Side-chain changes in a nanobody designed against MerP

The target was the mercury-binding protein MerP of a MerTP family permease from Actinomycetota, or possibly one domain of it.

Target sequence: MSEFTADGTDRTTTLKISGLTCEHCVAHVTEELEALPGVKNVSVILNKGGQSVATVVSDVVVDDAALAAAVDEAGDYVLDAVERDAV

Starting nanobody, numbered sequentially along its chain: EVQLVESGGGLVQPGGSLTLSCAASGFTFSLSKMAWYRQAPGKKRELVAGISRRGRTDYMDSVKGRFTISRDNAKNSVYLQMNSLRAEDTAVYYCATKVLVPEGYISRAEQLWGQGTLVTVSS

A model of the two together, with the target as the first chain:
């Protein structure tokens, strides 16, 4: 049942994103992040005029390039930072 | 190491055309959004055009319809075709990208710049 190769624990990755202005922007970012392999859940807290926060739960490490590409495909947004759980 | 090297700048008459090139290395170019910025003397550096990894483009209003950004992932290069040039387009043009720089458990975006290439539009 579980994927067991020593690591079945969910990981939480926090993204700081500038440029989100509305619920449709949030929906686009959510869709692109959810499409990444291994992503189970995405939650976005919109901070209009500042850095919005996306929380990405996955069962694999999602690398910086994949996260940045997903945010870029969603629109004219800027991925400012990625914070990962401790290893 | 990450490098962005611009070329193709020069002196051109109003109404003329010029193509800028930017050669990139040291990062995964095909996965990166690329942009052109410009800075006239005494002015703030401003975004001119951007292109996503899949080719979606955006432009500042004043260059829309005159400038075209494009990319060639096989050559790790991005281009800016500038047509119908005006005196106000005179500036140093910079190729740019953002890379996430890991620092422990946090990666932060840093803007990287090339050395710039001067475009002068003068009769």

All structures and binding effects described here were inferred by computation, and none was measured.

Against the target, the binder's Ser107Arg variant was predicted to perform worse than the starting design, which remained the running best. In the binder's CDR3 loop, Ser107 had hydrogen-bonded to target Asp64 and paired backbone to backbone with target Val82. Arginine might seem a natural partner for aspartate, but it could not be placed reliably, perhaps because it was too long for the space.

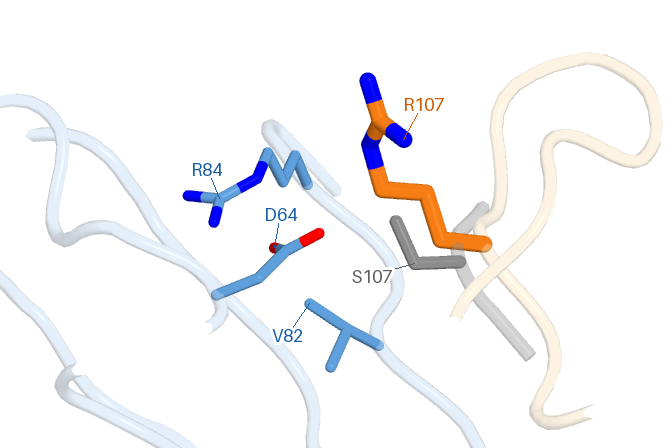
Ser107Arg is shown with the old side chain in gray, the new one in orange, and target Asp64, Val82 and Arg84 in blue. Dashes in these pictures mark polar contacts in a single prediction; some don't hold up in repeat predictions, and the text doesn't count them.

Next Ser107Met was examined, and it diminished predicted binding, so serine stayed. Methionine had no dependable position in the model. Although flexible, it is larger than serine and has no hydroxyl to offer target Asp64, and either difference could have mattered.

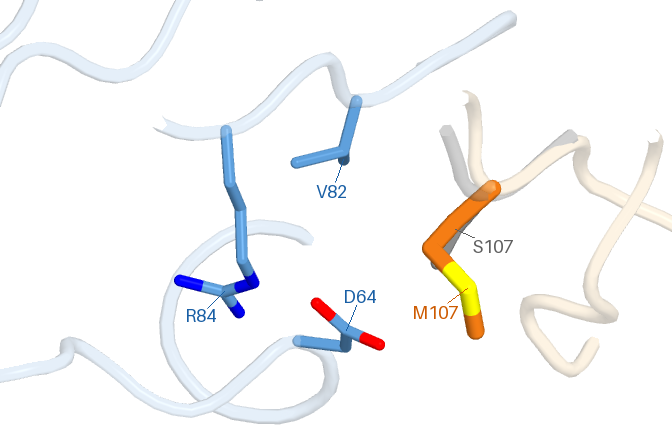
Ser107Met is shown with target Asp64, Val82 and Arg84.

The computed binding outlook for Ser107Leu was likely negative, and the change was dropped. Its placement was also uncertain. A branched hydrocarbon plausibly made a poor substitute for a small polar group beside target Asp64, where the two backbones ran close together.

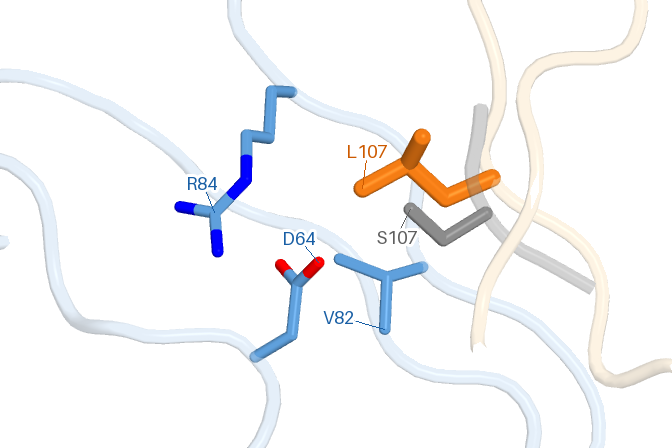
Ser107Leu is shown with target Asp64, Val82 and Arg84.

Lys33Arg, when placed in the running best, left predicted binding about where it was. In the binder's CDR1, lysine had formed a salt bridge with target Asp76, whereas arginine rested against target Asp72. The exchange kept a positive charge near acidic residues, which may explain the even result. Lysine was retained.

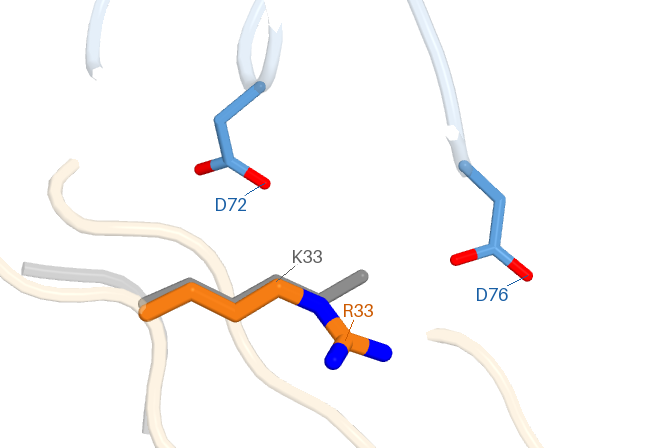
Lys33Arg is shown with target Asp72 and Asp76.

When Ala109Pro was assessed, the binder was predicted to perform like the running best. Ala109 in CDR3 had lain against target Asp80 and shared a backbone hydrogen bond with it. Proline, which has no amide hydrogen, kept the contact but lost the bond. Its rigidity may have offset that loss, but the change was not adopted.

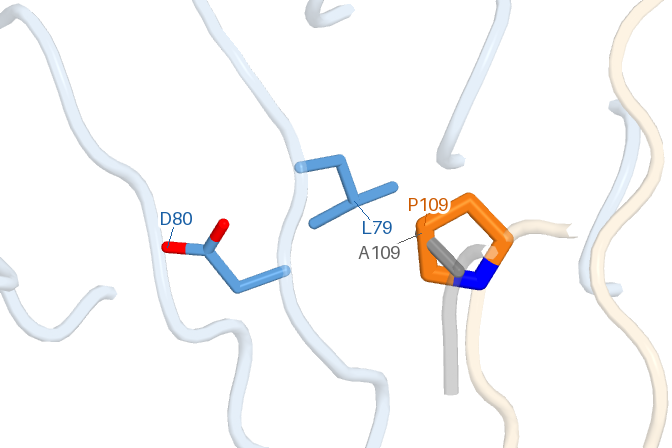
Ala109Pro is shown with target Leu79 and Asp80.

With the Ser52Thr variant, binding was expected to increase relative to the running best. Ser52 in the binder's CDR2 had only grazed target Asp72. Threonine settled against Asp72 and Glu73 on a target helix and hydrogen-bonded to Glu73, although binder Arg53 lost its salt bridge to that glutamate. The added methyl group probably improved the fit while preserving a hydroxyl suited to the acidic surface. This variant became the running best.

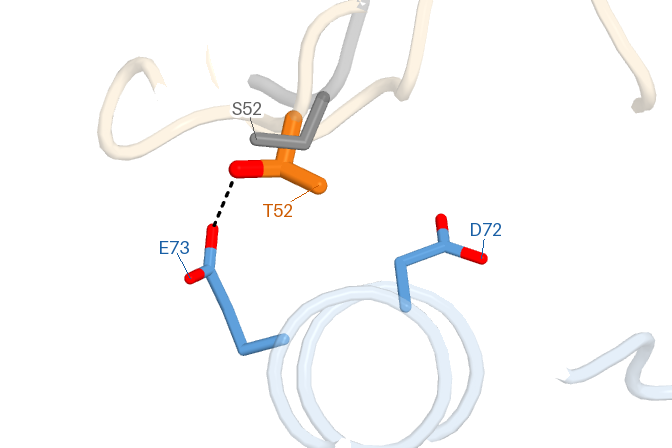
Ser52Thr is shown with target Asp72 and Glu73.

Against the target, the Ser107Tyr variant was predicted to perform far worse than the new running best and was discarded. Tyrosine found no reliable arrangement to replace serine's bonds to target Asp64 and Val82. A hydroxyl was apparently not enough when carried on a large ring, which pointed to size as a constraint.

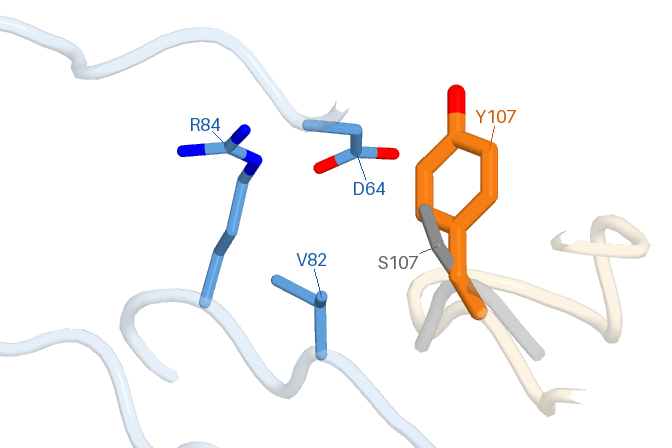
Ser107Tyr is shown with target Asp64, Val82 and Arg84.

Lys98Arg was examined next, and it enhanced predicted binding. Lysine at this CDR3 position had leaned on Val78 in a target strand. Arginine kept that contact and added a salt bridge to target Asp80. Since the charge was unchanged, the gain probably came from arginine's longer reach and broad guanidinium group. Arg98 joined Thr52 in the running best.

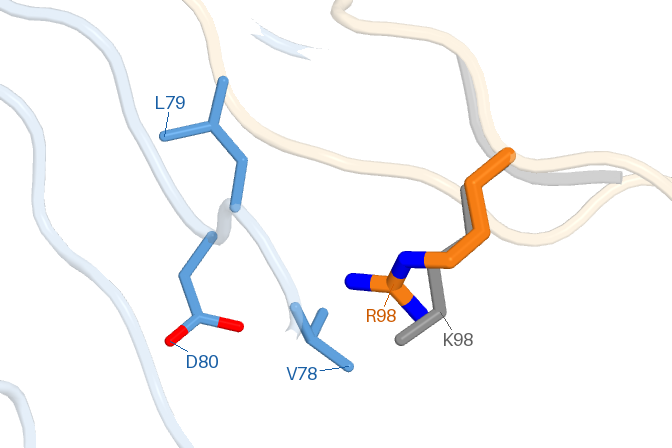
Lys98Arg is shown with target Val78, Leu79 and Asp80.

For Leu31Lys, the computed binding outlook was strongly negative. Leu31 in the binder's CDR1 had sat against target Ala65, while lysine merely brushed target Ala69. These helix alanines offered a small nonpolar surface that probably suited a hydrocarbon better than a charge, despite the target's overall acidity. Leucine was kept.

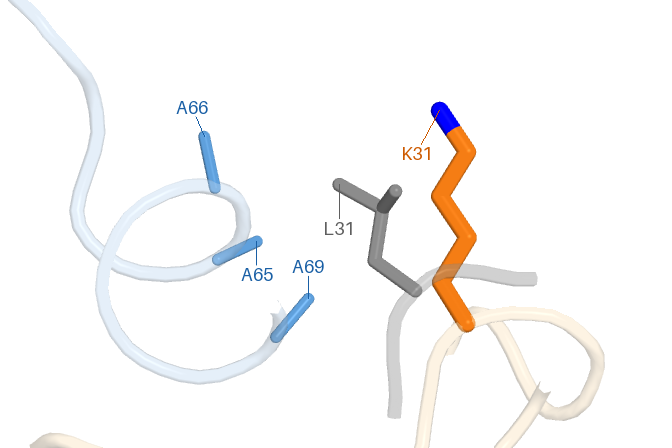
Leu31Lys is shown with target Ala65, Ala66 and Ala69.

Ala109Tyr, when placed in the running best, shifted predicted binding very unfavorably and was not kept. Alanine had fitted against target Asp80 and bonded to its backbone, but tyrosine's position was too uncertain to interpret. Because proline had been tolerated without that bond, the aromatic ring's bulk seemed the likelier problem.

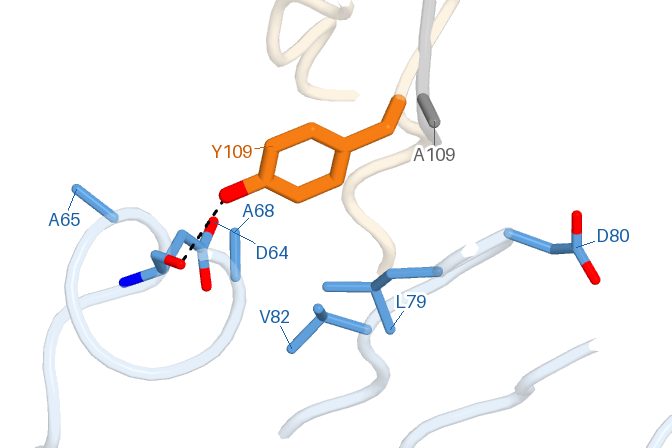
Ala109Tyr is shown with target Asp64, Ala65, Ala68, Leu79, Asp80 and Val82.

On assessment of Leu100Phe, the binder roughly matched the running best in predicted binding. Leu100 in CDR3 had nestled against target Asp64, Leu79 and Val82. Phenylalanine kept these neighbors and also reached target Ala68. This largely nonpolar site seemed to accept a bigger hydrophobic group without rewarding it, and leucine stayed.

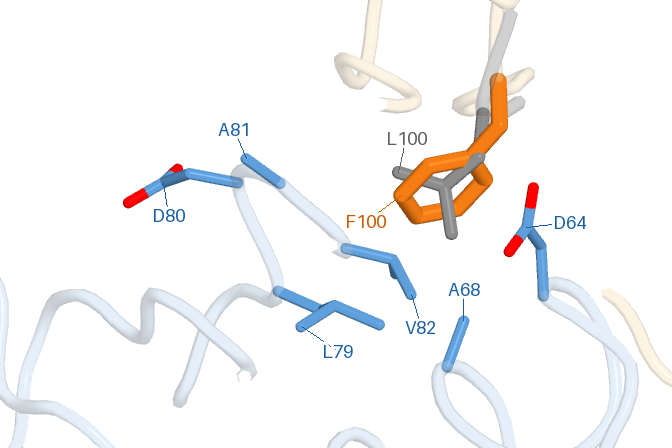
Leu100Phe is shown with target Asp64, Ala68, Leu79, Asp80, Ala81 and Val82.

With the Arg108Leu variant, binding was expected to fall far below that of the running best, so arginine was retained. Both side chains at this CDR3 position only skimmed target Asp80 and Ala81, and local contacts did not explain the result. Elsewhere, binder Thr52 lost its contact with target Asp72, and binder Leu100 lost its contact with target Leu79. The change may have shifted the binder's seating or weakened its attraction to an acidic target.

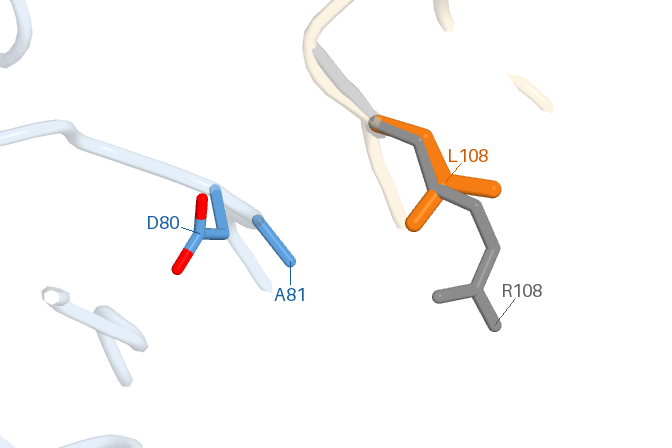
Arg108Leu is shown with target Asp80 and Ala81.

Against the target, the Thr52Ser variant, which restored the binder's original residue, was predicted to perform far worse than the running best. Serine still hydrogen-bonded to target Glu73 but lacked threonine's close fit against Asp72 and Glu73. This suggested that threonine's advantage lay largely in the packing its methyl group allowed. Thr52 remained.

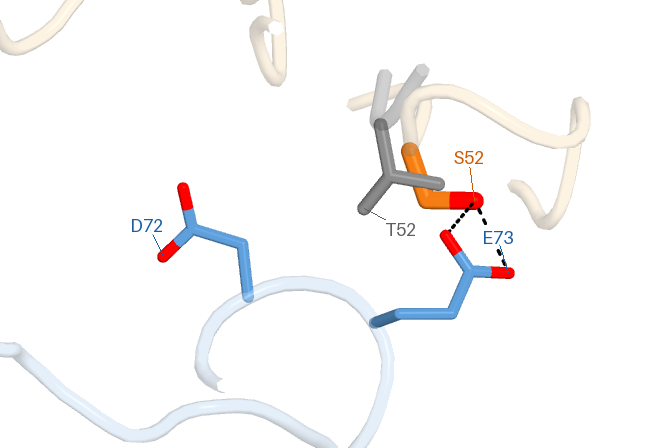
Thr52Ser is shown with target Asp72 and Glu73.

Then Tyr105Thr was examined, and predicted binding was essentially unaffected. Threonine preserved this CDR3 residue's backbone hydrogen bond with target Arg84 but gave up tyrosine's contact with target Ala86. The backbone therefore seemed to matter more than the ring. The running best kept tyrosine.

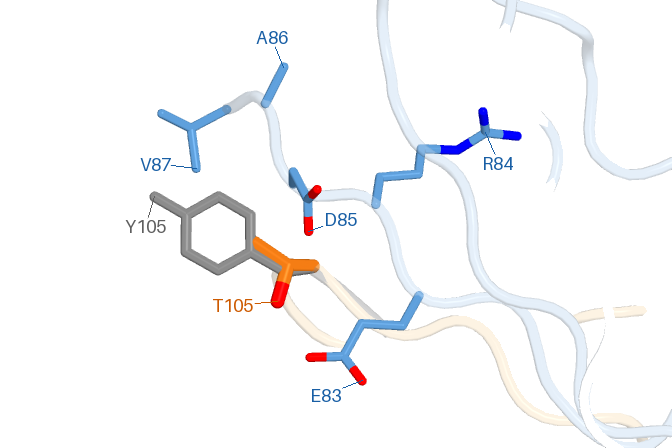
Tyr105Thr is shown with target Glu83, Arg84, Asp85, Ala86 and Val87.

The computed binding outlook for Arg56Asn was strongly negative. In the running best, Arg56 in CDR2 formed a salt bridge with target Asp76, lay against Gly75, and hydrogen-bonded to the backbones of Asp72 and Gly75. Asparagine replaced all this with a hydrogen bond to target Glu73, and binder Thr52 lost its contact with Asp72. A short, neutral side chain presumably could not span the target's helix and adjoining loop, and arginine stayed.

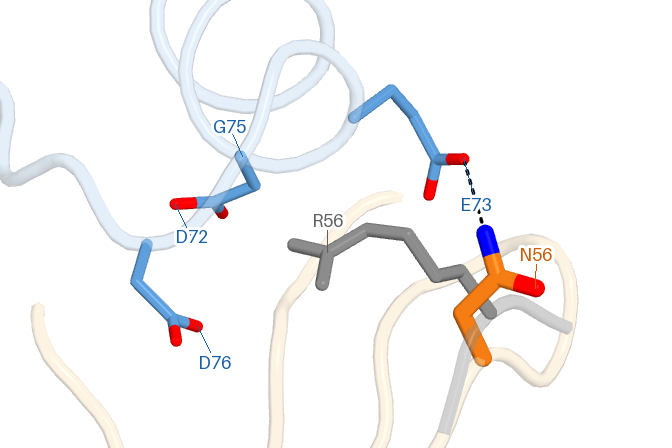
Arg56Asn is shown with target Asp72, Glu73, Gly75 and Asp76.

Leu31Asp, when placed in the running best, shifted predicted binding unfavorably and was set aside. Aspartate touched target Ala65 as leucine had, so contacts alone did not account for the decline. Since both charges had fared worse here, the cost of drawing a charged group out of water onto a nonpolar patch was a plausible shared cause.

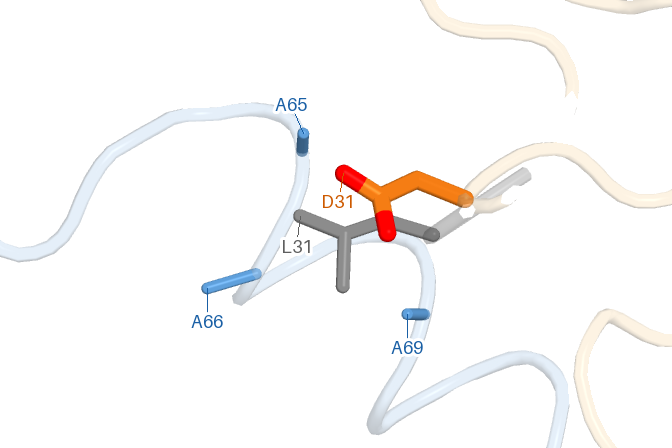
Leu31Asp is shown with target Ala65, Ala66 and Ala69.

The best design overall carried Ser52Thr and Lys98Arg. It was predicted to bind far better than the starting design, and its interface was modelled with moderate confidence.

Final sequence: EVQLVESGGGLVQPGGSLTLSCAASGFTFSLSKMAWYRQAPGKKRELVAGITRRGRTDYMDSVKGRFTISRDNAKNSVYLQMNSLRAEDTAVYYCATRVLVPEGYISRAEQLWGQGTLVTVSS

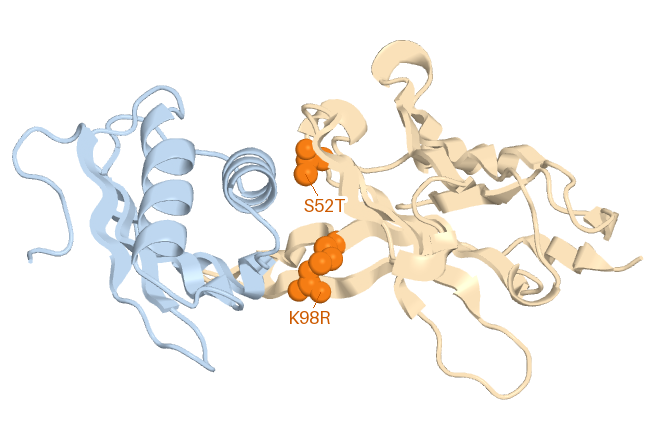
The whole final complex is shown with the target in pale blue, the binder in pale orange, and the side chains from Ser52Thr and Lys98Arg as orange spheres.

Against this target, the predictions favored long, positive side chains that reached particular acidic residues: binder Arg56 for target Asp76, and binder Arg98 for target Asp80. They favored threonine at binder position 52, combining a hydroxyl with a close fit against the helix, and a nonpolar leucine at 31 beside target Ala65. At binder position 100, leucine and phenylalanine served about equally against target Leu79 and Val82.

Binder residues 105, 107 and 109 paired their backbones with the target strand at Arg84, Val82 and Asp80. There the predictions favored a small polar serine at 107 and a compact alanine or proline at 109, while 105 accepted tyrosine or threonine. They argued against bulky side chains at binder positions 107 and 109, either charge at 31, and shortening Thr52 or Arg56. They also disfavored trading binder Arg108 for leucine, even though it made little direct contact with the target.